# Mutating a minibinder against a zinc-ribbon protein

Our target is a zinc-ribbon domain-containing protein from Bacillales, possibly just one domain of it.

Target sequence: MTNLGFKRARDIRYSFAYQYPDWVKYWDFEKNNVNPYTIFPRSGYYAWWTCSQGHSVRIKVRSRLRYKECKKCASMKMVVKGSLQEKHPNIAKEWDYQKNYPLTPKNIKPRSGRKFWWICPEKQHSYSASPDNRVGHGSRCPYCYGSKKWIDQ

Starting binder, 90 residues: QKLNLSPEELTAIKKKGAVVIQVDKNGKMEVFPVGGGEGEKVQAFPLKDDGKETIMIFIPLKKEYRKLSDEELQKAIQEIVEKVLKKYLQ

Modelled complex:
Amino acid sequence: MTNLGFKRARDIRYSFAYQYPDWVKYWDFEKNNVNPYTIFPRSGYYAWWTCSQGHSVRIKVRSRLRYKECKKCASMKMVVKGSLQEKHPNIAKEWDYQKNYPLTPKNIKPRSGRKFWWICPEKQHSYSASPDNRVGHGSRCPYCYGSKKWIDQ
Amino acid sequence: QKLNLSPEELTAIKKKGAVVIQVDKNGKMEVFPVGGGEGEKVQAFPLKDDGKETIMIFIPLKKEYRKLSDEELQKAIQEIVEKVLKKYLQ
């Protein structure tokens, strides 16, 4: 059985990478077993792409150009209606913007089960908790209001 | 075969950040300055055609290579091409 899962560009000048050189930096040369200089722009090959923010996604070559931004980056930047920032600004004030970068409370629903980083307003403890626990269960800093012991290092 | 890069080709390679060298079975080389390879590794791909075989060698430039003279860059690229061709030609 031969490796005939897609048509190959025998002349590099007709390849995706030659015709669209600005996109070559997103091609994941380690995960893909095909070089972008051997593939047509309209190829149905499912290629791995790593965006400028380090997200790795798999998209058909012919579909990649339709989406100028990676799906993960686009999803992360979406401001959501009824966001954590909108509905619970006092909890949102405790968001650790550094550790949660690039996400902000505007991008997150209040009952998200995903864990994020927070800064305790009283003693500046850094801790991980979900918005669902903060909003729904009233969870607070585990070092101030829980059994955890903070170790400065 | 010896790779001869013109000053114009060397300038384009430095500007774009990478080069593709396509080598046929007779050792004839074609040079394509290309972009988008920053941080990647040298890669070689055999290309089979009915009755023809070629080797495509993708050579991204390291940051320090952009500071090389034309002669030094030519030599560095030539050494990479020779190393790859020995591997594929036994």

The site lies near the target's N-terminus, where the binder's strands meet Arg10, Ile12, Phe29, Asn35, Tyr37 and Thr38. Every structure and change in binding here is computed, not measured. Each step mutates the baseline, the best design so far.

## M56I

Binder Met56, on strand 4, rests against target Tyr37. In the model, does M56I tighten or loosen the complex?

It loosens it, and no reliable pose emerges. Isoleucine, shorter and branched near the backbone, may fit poorly where flexible methionine fits. We keep Met56.

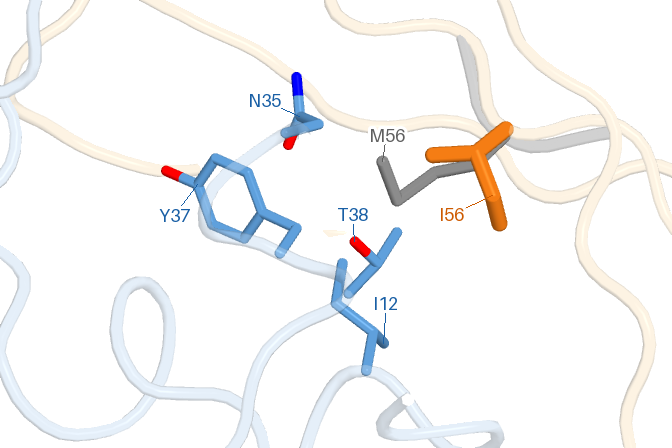
M56I overlaid on the earlier pose near target Ile12, Asn35, Tyr37 and Thr38, with the old side chain gray, the new orange and the target blue. Throughout, dashed lines are the polar contacts of just the one model drawn; some don't hold up in repeat predictions, and the text doesn't count them.

## E38N

Binder Glu38 sits in a loop without lasting target contact. After E38N, how well does this binder bind?

Probably far better, and this becomes the baseline. Asn38 only grazes target Trp27, Asp28 and Phe29, but the pose shifts, and binder Gln22 now packs against target Ile12 and hydrogen-bonds to its backbone. Removing a negative charge near Asp28 may permit this arrangement.

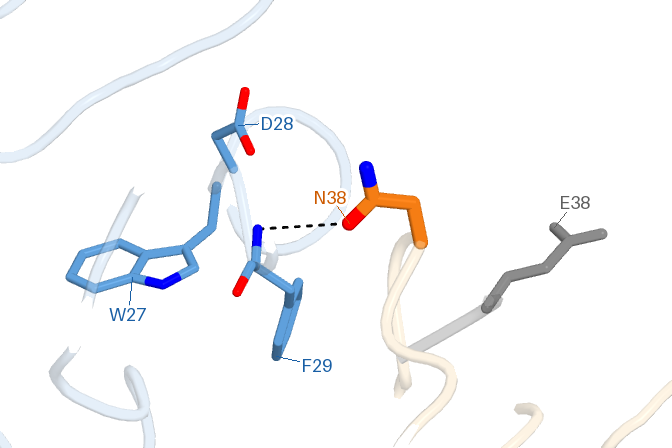
E38N near target Trp27, Asp28 and Phe29, with the old binder overlaid on the new pose.

## G37W

Binder Gly37, in the same loop, brushes target Val24, Lys25 and Phe29. What is your verdict on G37W: tighter, looser or the same?

Looser, by prediction. Tryptophan does lie against Phe29, but the loop may need glycine's small size or backbone freedom more. Glycine stays.

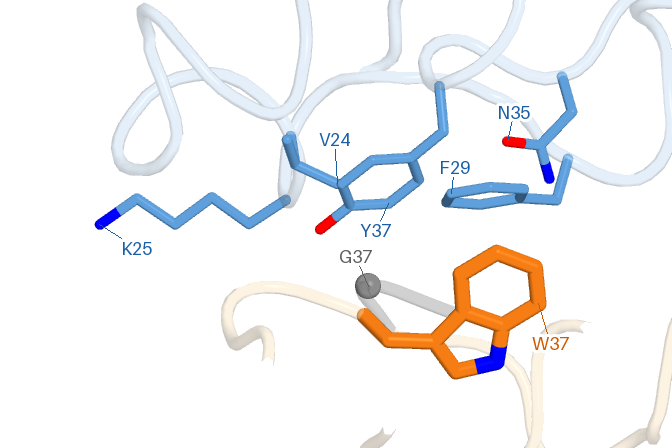
G37W near target Val24, Lys25 and Phe29.

## E30Y

Binder Glu30, on strand 2, forms a salt bridge with target Arg13, though it also lies near the negative Asp11. Any binding benefit from E30Y?

None. It is a large predicted liability, with no dependable pose. Tyrosine cannot supply the salt bridge, which plausibly outweighs any relief from repulsion. We keep Glu30.

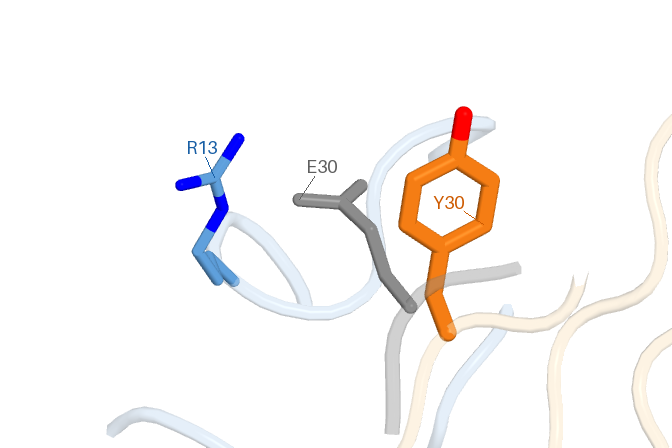
E30Y beside target Arg13.

## K48M/D49I

On strand 3, binder Lys48 has no stable target contact, while Asp49 packs and pairs its charge with target Arg10. Is K48M/D49I likely to harm binding?

Yes, likely severely, so we discard it. Neither new residue holds the target, and binder Gln22 loses target Ile12. The missing salt bridge is the natural suspect, but the mutations are not tested separately.

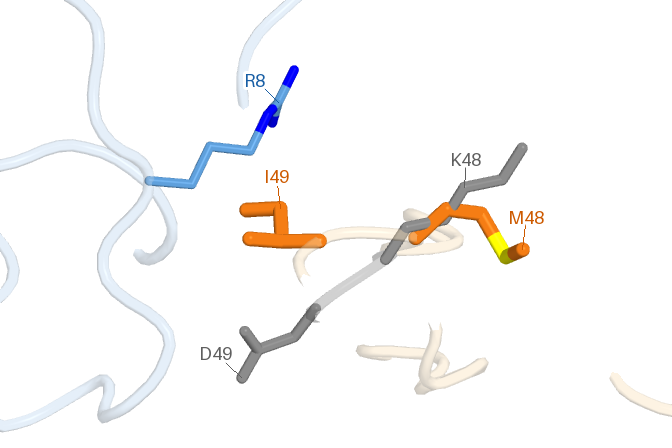
K48M/D49I near target Arg8, with the old binder overlaid on the new pose.

## V20M/D49E

Binder Val20, on strand 1, sits against target Ile12 and Tyr37; Asp49 pairs with target Arg10. Does V20M/D49E tighten or loosen the modelled complex?

It loosens it greatly and is dropped. Both replacements retain those contacts, yet binder Leu47 loses target Arg10, and binder Met56 loses Tyr37. Either longer side chain could be displacing its neighbours.

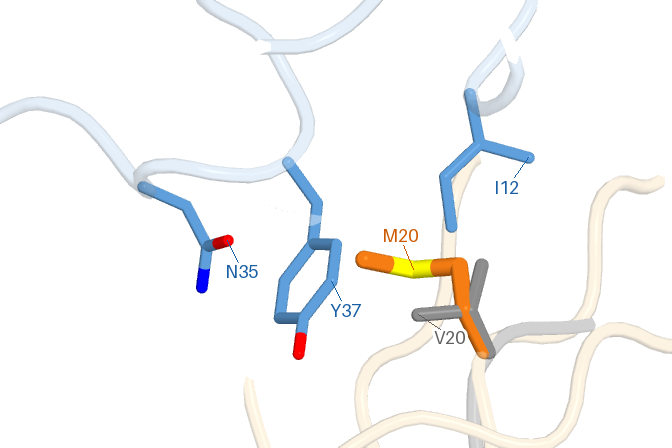
V20M, from V20M/D49E, near target Ile12, Asn35 and Tyr37.

## F58Y

Binder Phe58, on strand 4, nestles against target Phe29 and Tyr37. How well does the binder bind after F58Y?

Probably far less well, so phenylalanine stays. Tyrosine touches the same residues, leaving the loss unexplained by contacts. Perhaps its hydroxyl is buried without a partner.

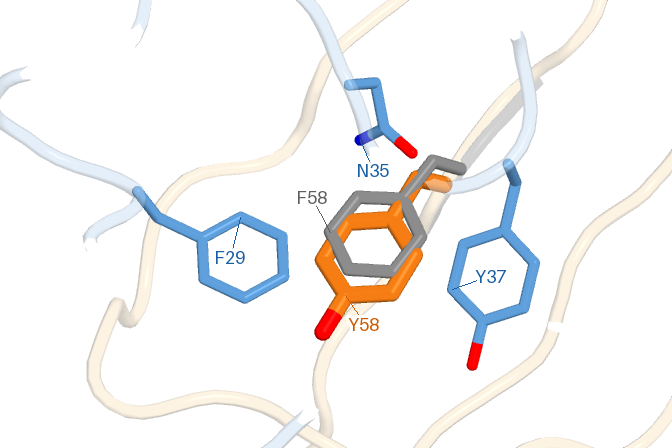
F58Y among target Phe29, Asn35 and Tyr37.

## Q43R

Binder Gln43, on strand 3, hydrogen-bonds to target Asn35. Tighter, looser or the same with Q43R?

Looser in the model. Arginine reaches target Phe29 and forms a salt bridge with the target's Glu30, but the pose moves and binder Gln22 lets go of target Ile12. The new bridge apparently cannot repay the lost hydrogen bonds. We retain Gln43.

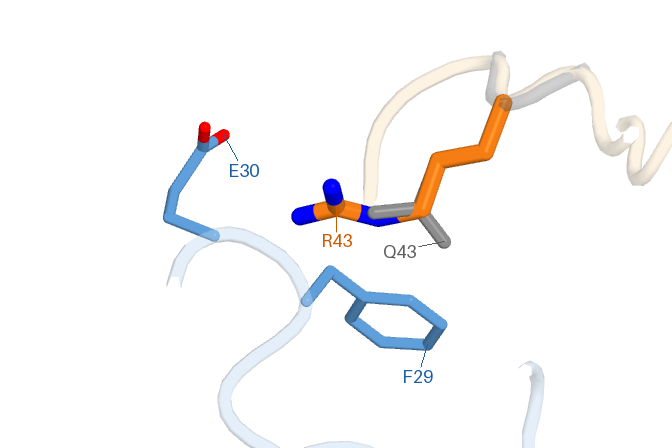
Q43R near target Phe29 and Glu30, with the old binder overlaid on the new pose.

## G35P

Binder Gly35, on strand 2, hydrogen-bonds through its backbone to target Tyr37. Does binding benefit from G35P?

Yes, there is a predicted benefit, and we carry it forward. Proline preserves that bond and adds packing against target Pro21 and Val24. Its ring seems to suit this nonpolar patch and may also stiffen the backbone.

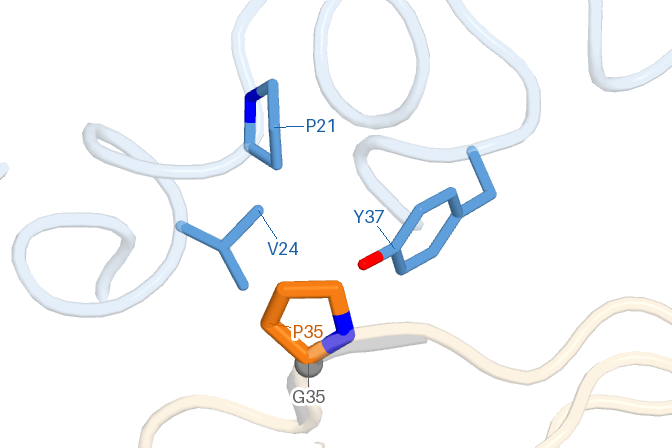
G35P beside target Pro21, Val24 and Tyr37.

## F32M/F45N

Binder Phe32, on strand 2, covers target Ile12, Arg13 and Tyr18. Binder Phe45, on strand 3, meets target Asn35 and Thr38. Is F32M/F45N likely to hurt binding?

Yes, likely a great deal, and the model finds no convincing pose. Removing two rings may sacrifice too much packing, though we cannot apportion the blame. The baseline stands.

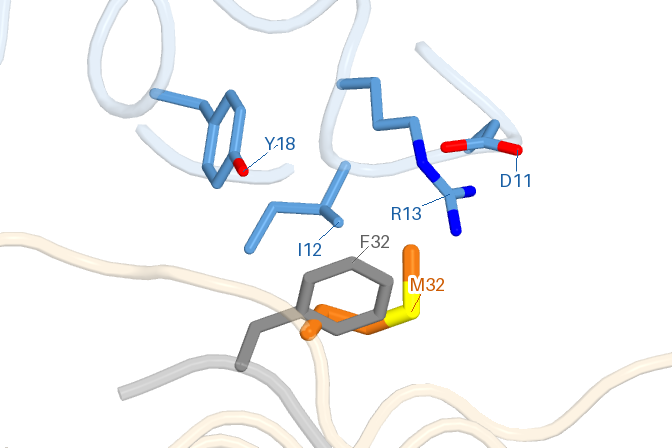
F32M, from F32M/F45N, overlaid on the earlier pose near target Asp11, Ile12, Arg13 and Tyr18.

## F45E/L47I

Binder Phe45 lies against target Asn35 and Thr38, and its strand neighbour Leu47 against target Arg10. Does F45E/L47I tighten or loosen the computed complex?

It tightens it, giving a new baseline. Glu45 forms a salt bridge with target Arg8, packs against Val34, Asn35 and Thr38, and hydrogen-bonds to Thr38 and the Asn35 backbone. Ile47 spans target Arg8, Ala9, Arg10 and Thr38. Binder Gln22 also gains a hydrogen bond to the Arg10 backbone. A carboxylate appears to suit this polar, positive corner, but the credit belongs to the pair.

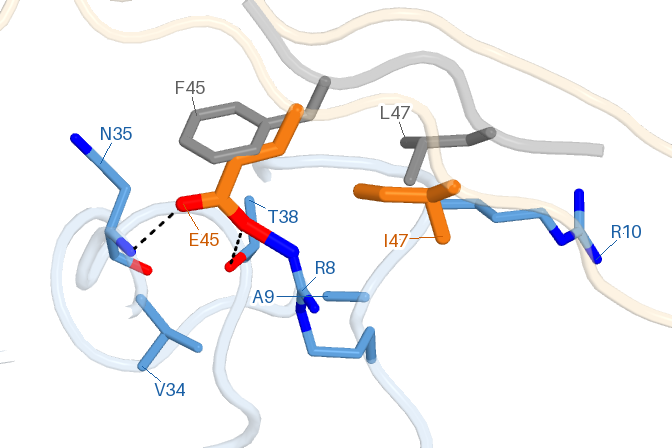
F45E/L47I among target Arg8, Ala9, Arg10, Val34, Asn35 and Thr38.

## P46L

Binder Pro46, between those two residues, makes no persistent target contact. After P46L, how well does the binder bind?

Probably about as well as before. Leucine skims target Met1, while binder Glu45 loses some contacts with target Val34, Asn35 and Thr38, suggesting that not all are essential. We keep proline.

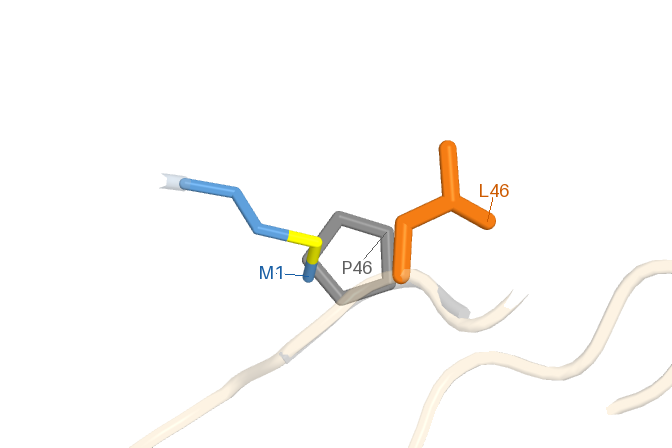
P46L near target Met1.

## Y88M

Binder Tyr88, on helix 3, has no regular contact with the target. Your verdict on Y88M: tighter, looser or the same?

About the same, by prediction. Methionine makes no contact either, presumably being too distant to matter. The baseline is unchanged.

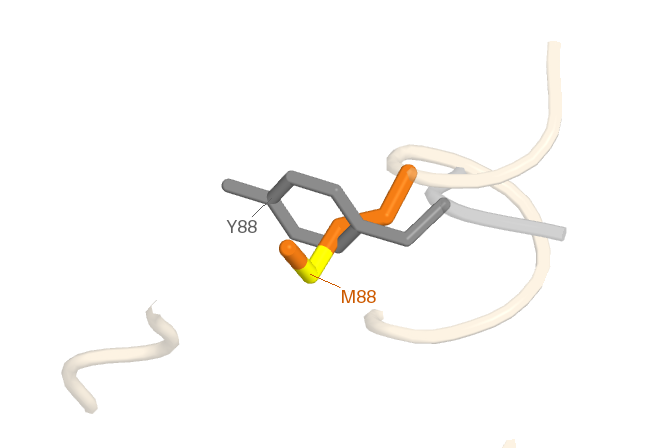
Y88M, with no target residue close enough to draw.

## K41H

Binder Lys41 is a loop residue with no settled target partner. Any binding benefit from K41H?

No real benefit or harm is predicted. Histidine just brushes the target's Glu30, probably too lightly to count. Lysine stays.

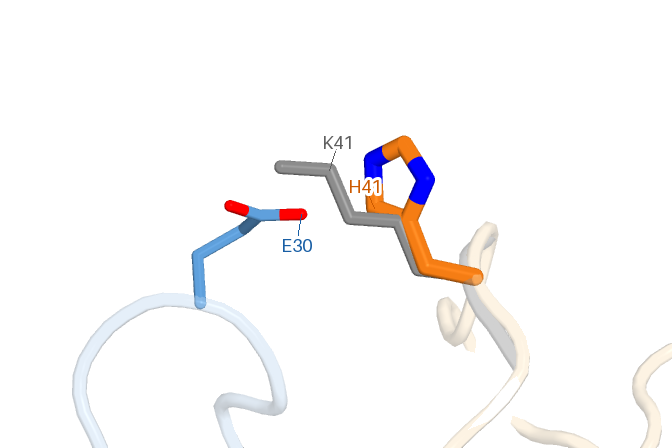
K41H near target Glu30.

## E40K

Binder Glu40, next door, also lacks a consistent target contact. Is E40K likely to harm binding?

No, it is likely neutral, and we leave it out. Lysine comes within marginal reach of the target's Glu30, but opposite charges apparently earn little without a stable pairing.

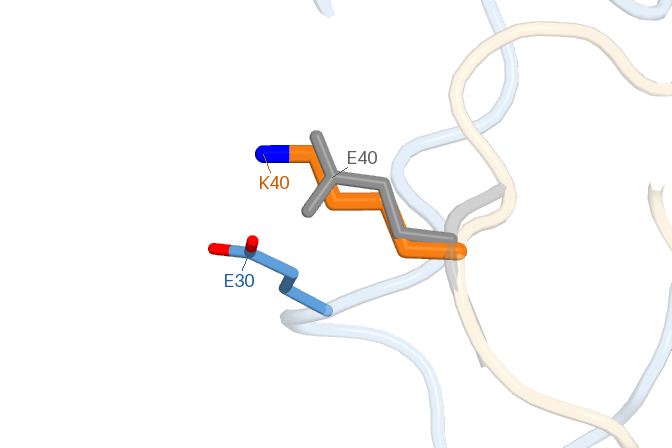
E40K near target Glu30.

## Q22E/E45Q

Binder Gln22, on strand 1, hydrogen-bonds to the backbone of target Arg10 and Ile12. Binder Glu45 links target Arg8, Val34, Asn35 and Thr38. In the model, does Q22E/E45Q tighten or loosen the complex?

It loosens it, so we reject the pair. Glu22 keeps Ile12 but loses the Arg10 bond and places negative charge near target Asp11. Gln45 retains only Thr38, giving up the salt bridge. Either change could account for the decline.

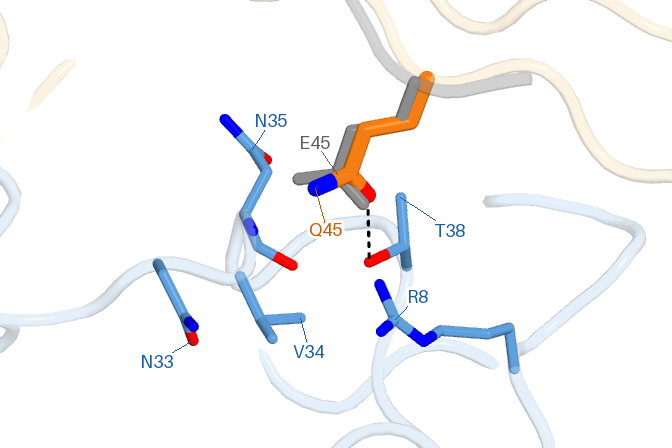
E45Q, from Q22E/E45Q, near target Arg8, Val34, Asn35 and Thr38.

## I47W

Binder Ile47 lies across target Arg8, Ala9, Arg10 and Thr38. How well does the binder bind after I47W?

Probably about equally well. Tryptophan touches only the two arginines, and binder Gln22 and Glu45 shed some contacts. Its broad ring may compensate by lying against those positive side chains. We keep isoleucine.

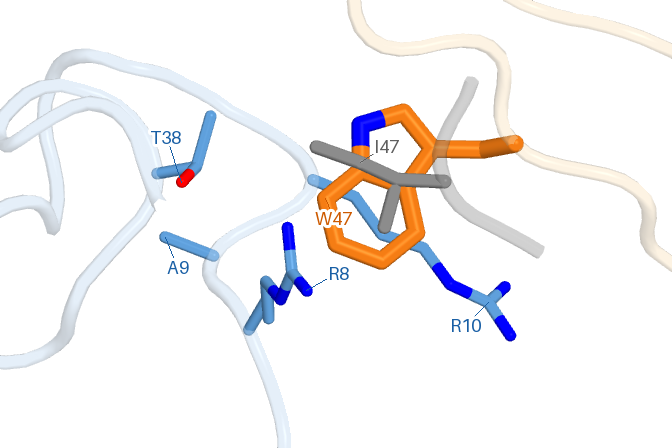
I47W near target Arg8, Ala9, Arg10 and Thr38.

## What this target wants

The best design carries G35P/E38N/F45E/L47I. It is predicted to bind far better than the start, with a confidently modelled interface.

Final sequence: QKLNLSPEELTAIKKKGAVVIQVDKNGKMEVFPVPGGNGEKVQAEPIKDDGKETIMIFIPLKKEYRKLSDEELQKAIQEIVEKVLKKYLQ

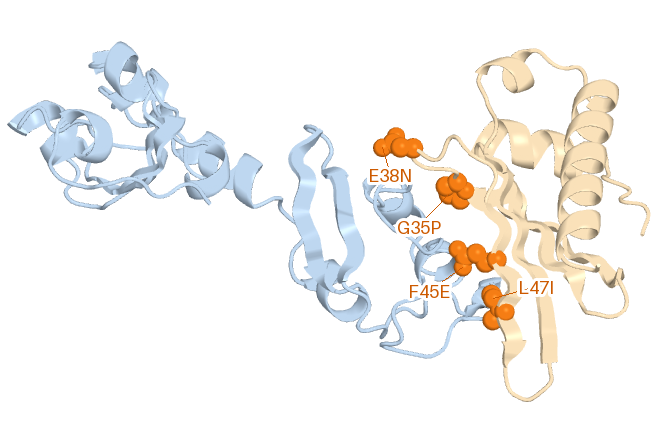
The final complex, target pale blue and binder pale orange, with side chains that differ from the start as orange spheres.

The predictions favor a closely fitted nonpolar centre. Binder Val20, Phe32, Val34 and Phe58 cover target Ile12, Tyr18, Phe29 and Tyr37, with flexible Met56 alongside and Pro35 against target Pro21 and Val24. In the adjoining binder loop, they favor glycine at 37 and neutral asparagine at 38.

Around that centre, they favor acids facing the target's positive residues: binder Glu30 with Arg13, Glu45 with Arg8, and Asp49 beside Lys7 and Arg10. Neutral glutamines at binder positions 22 and 43 supply hydrogen bonds, and position 47 accepts isoleucine or tryptophan. The evidence for positions 20, 22, 32, 45 and 49 comes from paired mutations and is less certain.

The modelled results argue against removing those acids, or placing tryptophan at binder position 37, arginine at 43, isoleucine at 56 or tyrosine at 58. The mutations tried at peripheral positions 40, 41, 46 and 88 offer no predicted gain.